Client: The target is bacterial 7-cyano-7-deazaguanine reductase: MTGAPAEPRAHLRTIGNARPHLRTTVEHVLHLPELCPASHNPAPGSTLTVRYAPRAHLLELFSLDAYVRAFHQHPVVRDIEFFVQTVAEDCAATLGLEVTVCGDVKLNMVRQEQRVTVTAGPPA

My starting minibinder is: MKEFENQEEALRYQYKAKKAALAWLKKNGKPGDVVVLQLKLRYREKDTGGWVKVTLTQHLRLLDQ

Backbone model:
Amino acid sequence: MTGAPAEPRAHLRTIGNARPHLRTTVEHVLHLPELCPASHNPAPGSTLTVRYAPRAHLLELFSLDAYVRAFHQHPVVRDIEFFVQTVAEDCAATLGLEVTVCGDVKLNMVRQEQRVTVTAGPPA
Amino acid sequence: MKEFENQEEALRYQYKAKKAALAWLKKNGKPGDVVVLQLKLRYREKDTGGWVKVTLTQHLRLLDQ
Repeated sequence: MTGAPAEPRAHLRTIGNARPHLRTTVEHVLHLPELCPASHNPAPGSTLTVRYAPRAHLLELFSLDAYVRAFHQHPVVRDIEFFVQTVAEDCAATLGLEVTVCGDVKLNMVRQEQRVTVTAGPPA
Repeated sequence: MKEFENQEEALRYQYKAKKAALAWLKKNGKPGDVVVLQLKLRYREKDTGGWVKVTLTQHLRLLDQ
């Protein structure tokens, strides 16, 4: 297929929030995909957390999954710092509100662990 | 808090700080030692011009191998 729908951000969709007046905190916890198959993969147990307080819209679950999967083998976004920042920007732009994204990376084959937290979007 | 004009500059700063912390640990640490790196910074988002705040927390553990 052409490159237009291939951009990861193009996958993101929303659904309506049936109860927008309730104080809701949504936290999507996703498994990190293979970001760099040539060097090191995130170890099992590595997670990506997307958190926001919805207003009119919620992130659609299957489109969010597709969005994250589109970073598999990505030619530019190949490290967790870049990935988490990109996810935060894209989700905040899609929702029109503040989003906090956290990557919690376990690397069984290297001597380090990493957590990256990014907040993007207009202040609450 | 450090401010950057774009994501690329913020990433370079983050990467440089991580490499420096790891080099310090390798030079000064013993097996089993842990250093916690925490960076707080913000950069301008490309499409909106708004700020993106980044908190990077990394636990660096020195191993025998």

Consultant: Every structure and every effect on binding here is computed rather than measured.

Client: Before I order the binder mutations Q7S, K53P and L63V together, do they hurt binding?

Consultant: Yes, predicted binding suffers. Helix residue Gln7 touches target Phe82 and hydrogen-bonds to Thr86, while loop residue Leu63 rests against target Arg111. Both get shorter, and proline may disrupt the binder's second strand. The variant has no reliable pose, so the cause is uncertain.

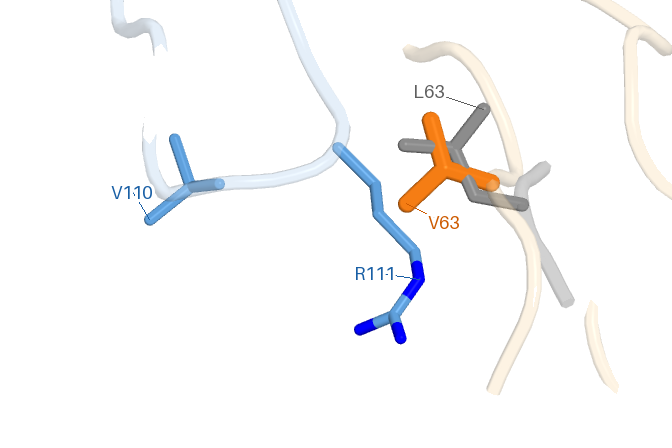
L63V overlaid on the earlier pose near target Val110 and Arg111, with the old side chain gray, the new orange and target residues blue. Here and below, any dashes link polar atoms that lie close in one sampled model; the text counts only contacts that most of the models share.

Client: Is the Q14I, K53R, L56S variant predicted to bind more strongly?

Consultant: No, it appears to bind more weakly, with no dependable pose. Isoleucine cannot keep helix residue Gln14's hydrogen bond to target Gln85, and serine offers less than strand residue Leu56 against target Val116. Lys53 only grazes target Thr119.

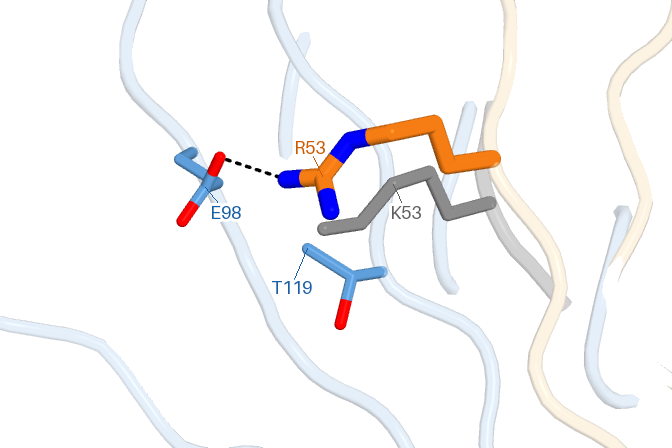
K53R with target Glu98 and Thr119.

Client: Briefly, how does K18N with Y43S change binding?

Consultant: It erodes predicted binding. Helix residue Lys18 forms a salt bridge with target Glu81 and a hydrogen bond with Gln114; Tyr43, on the first strand, hydrogen-bonds to target Glu89. The shorter, uncharged replacements may lose these, though their placement is unresolved.

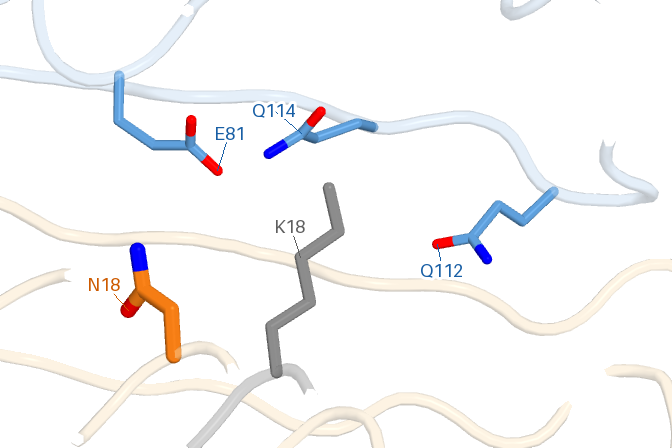
K18N with target Glu81, Gln112 and Gln114.

Client: Evaluate the effect of Q7F and Q58I on affinity.

Consultant: Predicted affinity decreases, and no clear pose emerges. Phenylalanine cannot make Gln7's hydrogen bond to target Thr86. Strand residue Gln58 only brushes target Gln114 and Arg115, polar neighbors that may suit isoleucine poorly.

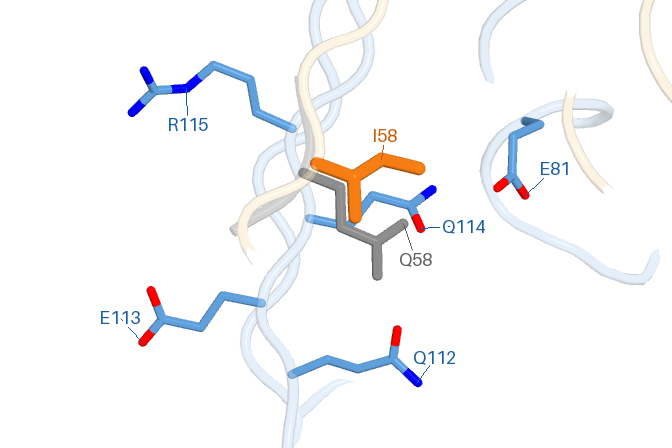
Q58I overlaid on the earlier pose, with target Glu81 and Gln112 through Arg115.

Client: Could K53P, T57E and Q58N give a tighter hold?

Consultant: No, the modelled hold is looser and the pose uncertain. All three original residues lie on the second strand with little target contact, so lost contacts explain little. Proline, lacking a backbone NH, could disturb the strand itself.

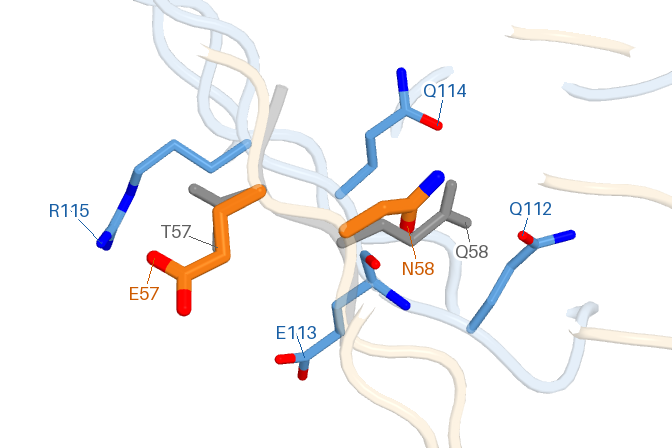
Q58N and T57E overlaid on the earlier pose, with target Gln112 through Arg115.

Client: Before I order K18R with V52I, does it hurt binding?

Consultant: No, the prediction is essentially neutral, though without a trustworthy pose. Arginine keeps the positive charge that faces target Glu81, and isoleucine resembles strand residue Val52, which leans on target Glu89. The starting design remains the template.

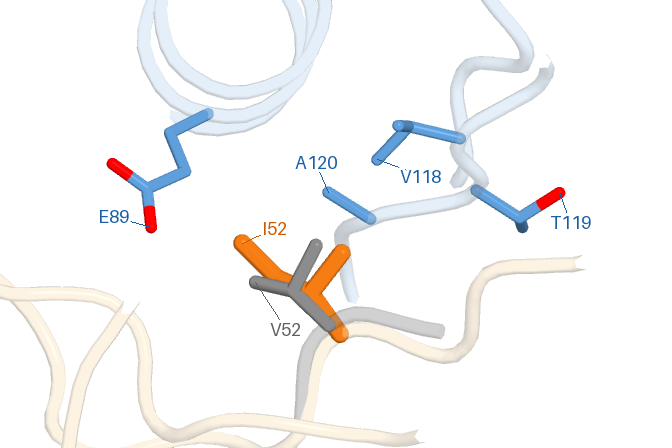
V52I overlaid on the earlier pose, with target Glu89, Val118, Thr119 and Ala120.

Client: Is the Q14K, K53Y variant predicted to bind more strongly?

Consultant: No, it appears weaker. Lysine may not reproduce Gln14's hydrogen bond to target Gln85, and tyrosine puts a ring where there was little contact. Without a settled pose, neither can be blamed.

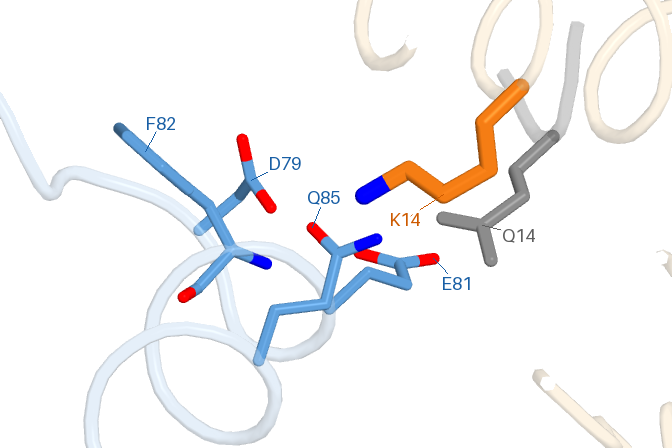
Q14K with target Asp79, Glu81, Phe82 and Gln85.

Client: What does L11I with E45R do to binding?

Consultant: It leaves predicted binding about as is. In the helix, Ile11 keeps Leu11's contact with target Phe82 but loses Glu81. On the first strand, Glu45 sits near the like-charged target Glu89; Arg45 instead bonds to that residue's backbone and forms a salt bridge with Asp90, but approaches target Arg9. One repulsion seems traded for another, and the template stays.

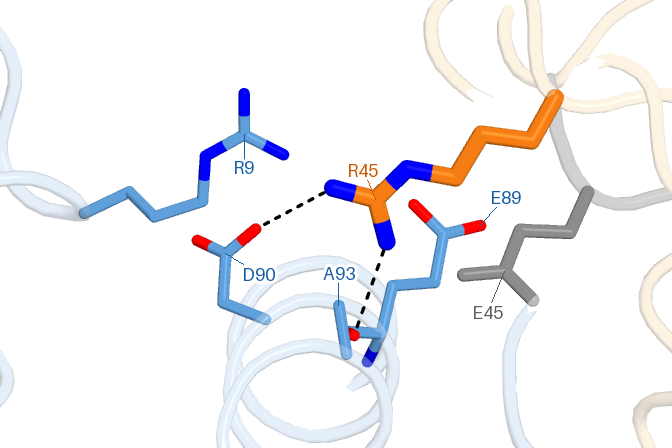
E45R with target Arg9, Glu89, Asp90 and Ala93.

Client: How do D64Y and Q65E affect affinity?

Consultant: They have no discernible effect on computed affinity. In the terminal loop, position 64 goes from skimming target Arg111 to skimming Met109, and Glu65 loses Gln65's backbone hydrogen bond to Arg111. These tail contacts seem to matter little.

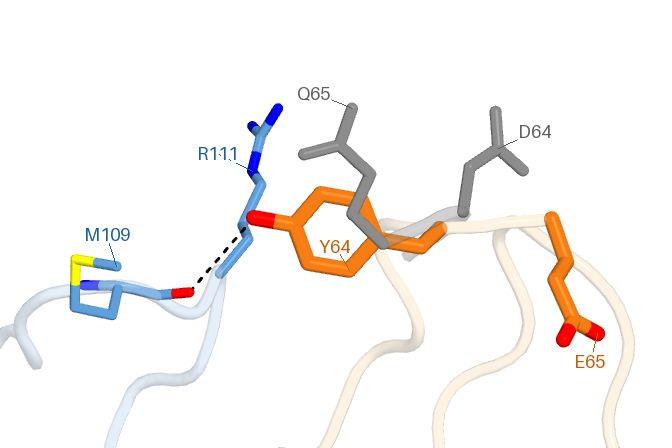
D64Y and Q65E with target Met109 and Arg111.

Client: Could Q7E, K53E and Q58E tighten the hold?

Consultant: No, a looser hold is predicted, with no reliable pose. Gln7's contacts with target Phe82 and Thr86 are at stake, and three new acids may be unwelcome on a target presenting Glu81 and Glu89.

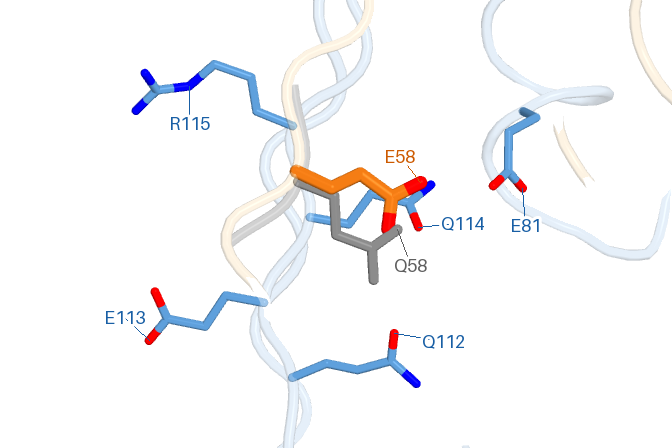
Q58E overlaid on the earlier pose, with target Glu81 and Gln112 through Arg115.

Client: Before L56H and Q65D go on the order sheet, do they hurt binding?

Consultant: No, they are predicted to help, and this becomes the template. Leu56 touches only target Val116. His56 nestles against target Glu81, Val116 and Val118 and hydrogen-bonds to Gln85, so its polar ring appears to suit this mixed surface. Asp65 gives up the backbone bond to target Arg111. Elsewhere, binder Lys53 pairs backbones with target Gly121, and binder Glu45 gains a salt bridge to target Arg9. Histidine is the likelier contributor, but it is not tested alone.

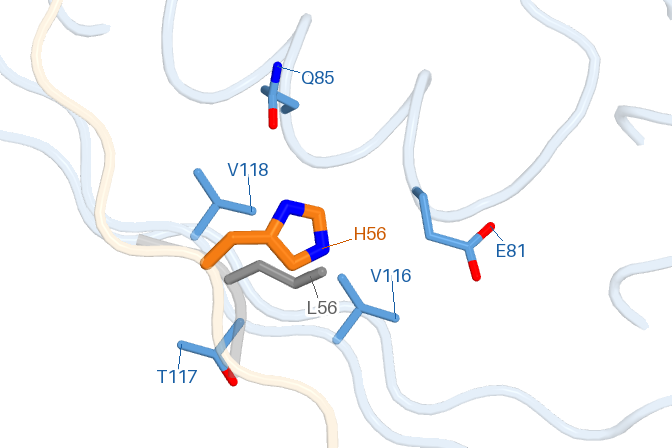
L56H, with the old binder overlaid on the new pose, beside target Glu81, Gln85 and Val116 through Val118.

Client: Is the Y15N, Q58Y variant predicted to bind more strongly than this template?

Consultant: No, more weakly, and its pose is unclear. In the template, helix residue Tyr15 hydrogen-bonds to target Asp79 and lies against Glu81, while Gln58 now bonds to target Glu81 and Gln114. Asparagine may be too short for the first site, and tyrosine too bulky for the second.

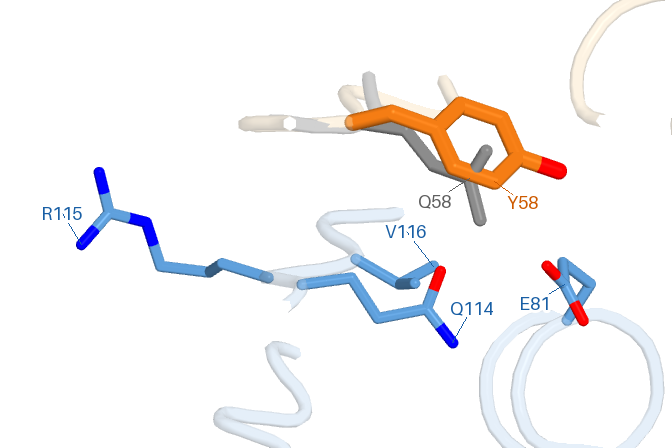
Q58Y overlaid on the earlier pose, with target Glu81 and Gln114 through Val116.

Client: How do K53N, R61H and D65W change binding?

Consultant: They erode predicted binding, leaving no firm pose. Strand residues Lys53 and Arg61 pair backbones with target Gly121 and Glu113, and Asp65 hardly meets target Arg111. Backbone bonds could survive these swaps, so the explanation is open, though losing positive charge beside Glu113 may count.

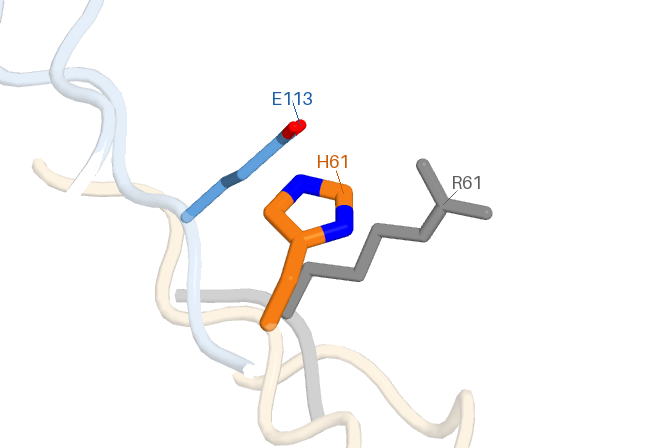
R61H with target Glu113.

Client: Evaluate Y15R with H56Y for affinity.

Consultant: Predicted affinity decreases sharply, with no credible pose. Tyr15's ring no longer covers target Asp79 and Glu81, and the larger Tyr56 may not fit where histidine bonds to target Gln85. Either change could be responsible.

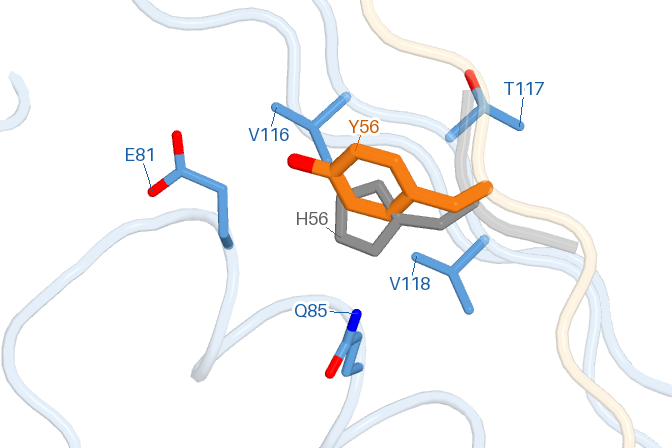
H56Y with target Glu81, Gln85 and Val116 through Val118.

Client: Could R61N and L63E give a tighter hold?

Consultant: No, the computed hold is looser and the pose unresolved. Arg61 pairs with target Glu113, and Leu63 lies along target Arg111, Gln112 and Glu113. Removing a positive charge and adding a negative one near that glutamate is plausibly unfavorable.

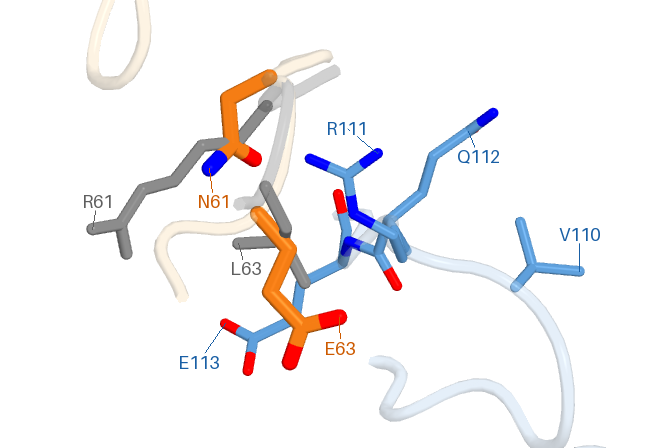
L63E and R61N with target Val110 through Glu113.

Client: Before I order Y15S with K18E, does it hurt binding?

Consultant: Yes, predicted binding suffers badly, and no pose is convincing. Serine strips away Tyr15's ring beside target Asp79, while glutamate replaces Lys18's salt bridge to target Glu81 with a likely repulsion.

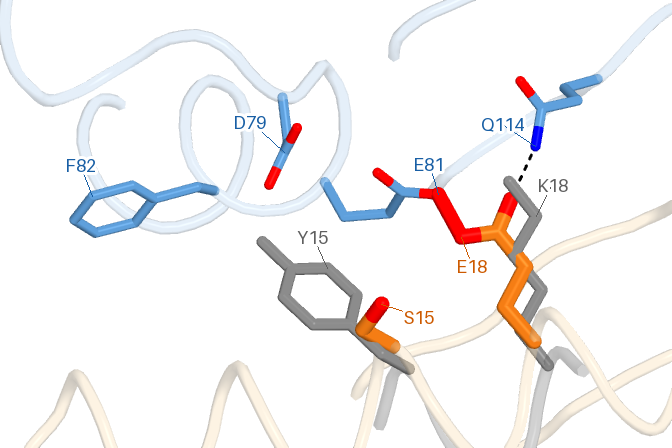
K18E and Y15S with target Asp79, Glu81, Phe82 and Gln114.

Client: Is the E45Y, D64E variant predicted to bind more strongly?

Consultant: Yes, it appears stronger and becomes the template. Glu45 has a salt bridge to target Arg9 but sits near Glu89. Uncharged Tyr45 hydrogen-bonds to both target Arg9 and Asp90 and rests on Glu89, Ala93 and Pro123, which seems to suit a patch of mixed charges. Binder Asp47 picks up a salt bridge to target Arg9. Glu64 loses Asp64's backbone bond to target Arg111, so tyrosine probably drives the gain.

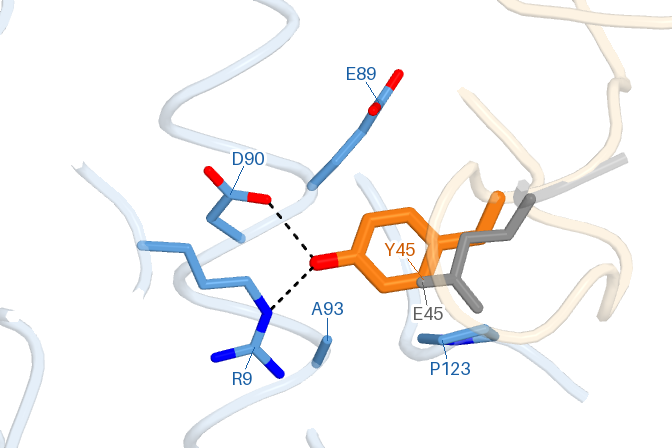
E45Y with target Arg9, Glu89, Asp90, Ala93 and Pro123.

Client: What do K18R, Y43N and L63V do?

Consultant: They boost predicted binding and are carried into the template. Arg18 keeps the salt bridge to target Glu81. Asn43 keeps the hydrogen bond to target Glu89 but sheds tyrosine's other contacts, and binder Gln7 switches its bond from target Thr86 to Gln85. Val63 retains leucine's contacts and adds a backbone bond to target Arg111. These shifts don't single out a cause.

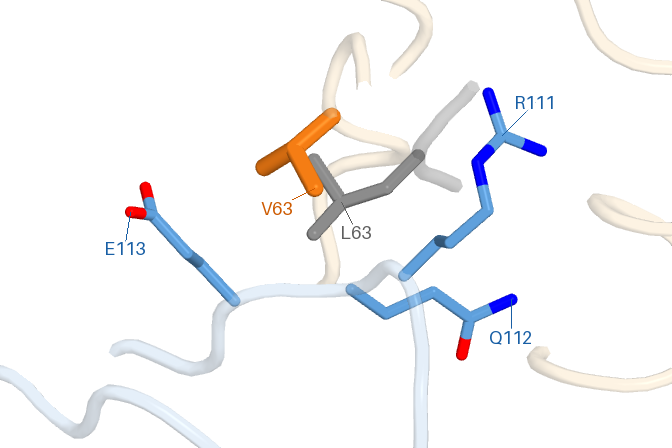
L63V with target Arg111, Gln112 and Glu113.

Client: What is the effect of K26I and Y45A on affinity?

Consultant: Predicted affinity falls steeply. Helix residue Lys26 only grazes target Gln112, and isoleucine makes no lasting contact. Ala45 keeps only target Pro123, losing the bonds to Arg9 and Asp90 and the contacts with Glu89 and Ala93. That loss is the probable cause, although the mutations come together.

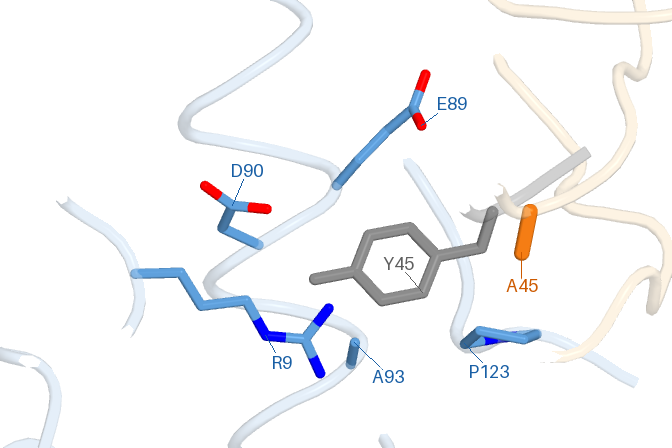
Y45A with target Arg9, Glu89, Asp90, Ala93 and Pro123.

Client: Which design comes out best overall?

Consultant: The template carrying K18R, Y43N, E45Y, L56H, L63V, D64E and Q65D. It is predicted to bind far better than the start, with a confidently modelled interface.

Its sequence is: MKEFENQEEALRYQYKARKAALAWLKKNGKPGDVVVLQLKLRNRYKDTGGWVKVTHTQHLRLVED

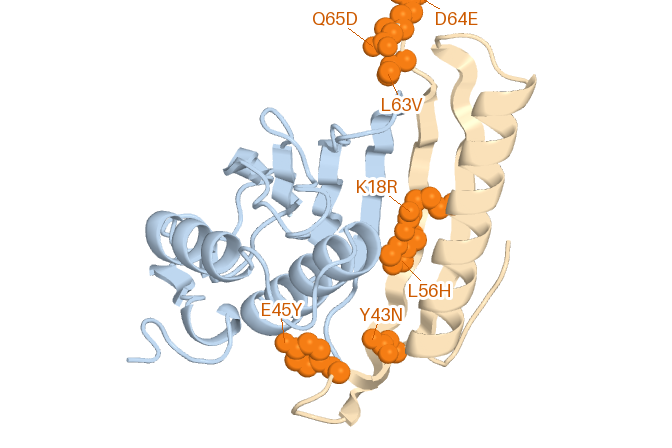
The final complex, with the target pale blue, the binder pale orange and side chains that differ from the start as orange spheres.

Client: What does this target want from a binder?

Consultant: The predictions favor an extended strand that pairs backbones with the target's last strand and flanking loops, using binder positions 51 through 63 at every other residue. Between them, His56 offers a compact polar ring to target Glu81, Gln85 and Val118, and Gln58 hydrogen-bonds to target Glu81 and Gln114.

They also favor tyrosine at binder position 45, bridging target Arg9 and Asp90, and a hydrogen-bond donor at 43 for target Glu89. On the binder's helix, Gln7 and Leu11 cover target Phe82, while Gln14 and a positive residue at 18 face target Glu81. Near target Glu113, the favored residues are arginine at 61 and a nonpolar one at 63. Positions 64 and 65 look more tolerant.

Variants with proline in the pairing strand, added acids near the target's glutamates, alanine at 45, serine or tyrosine at 56, or replacements for binder Gln7, Gln14, Tyr15, Lys53 or Gln58 all fare worse in the predictions. Those changes are best avoided, though each is judged only alongside other mutations.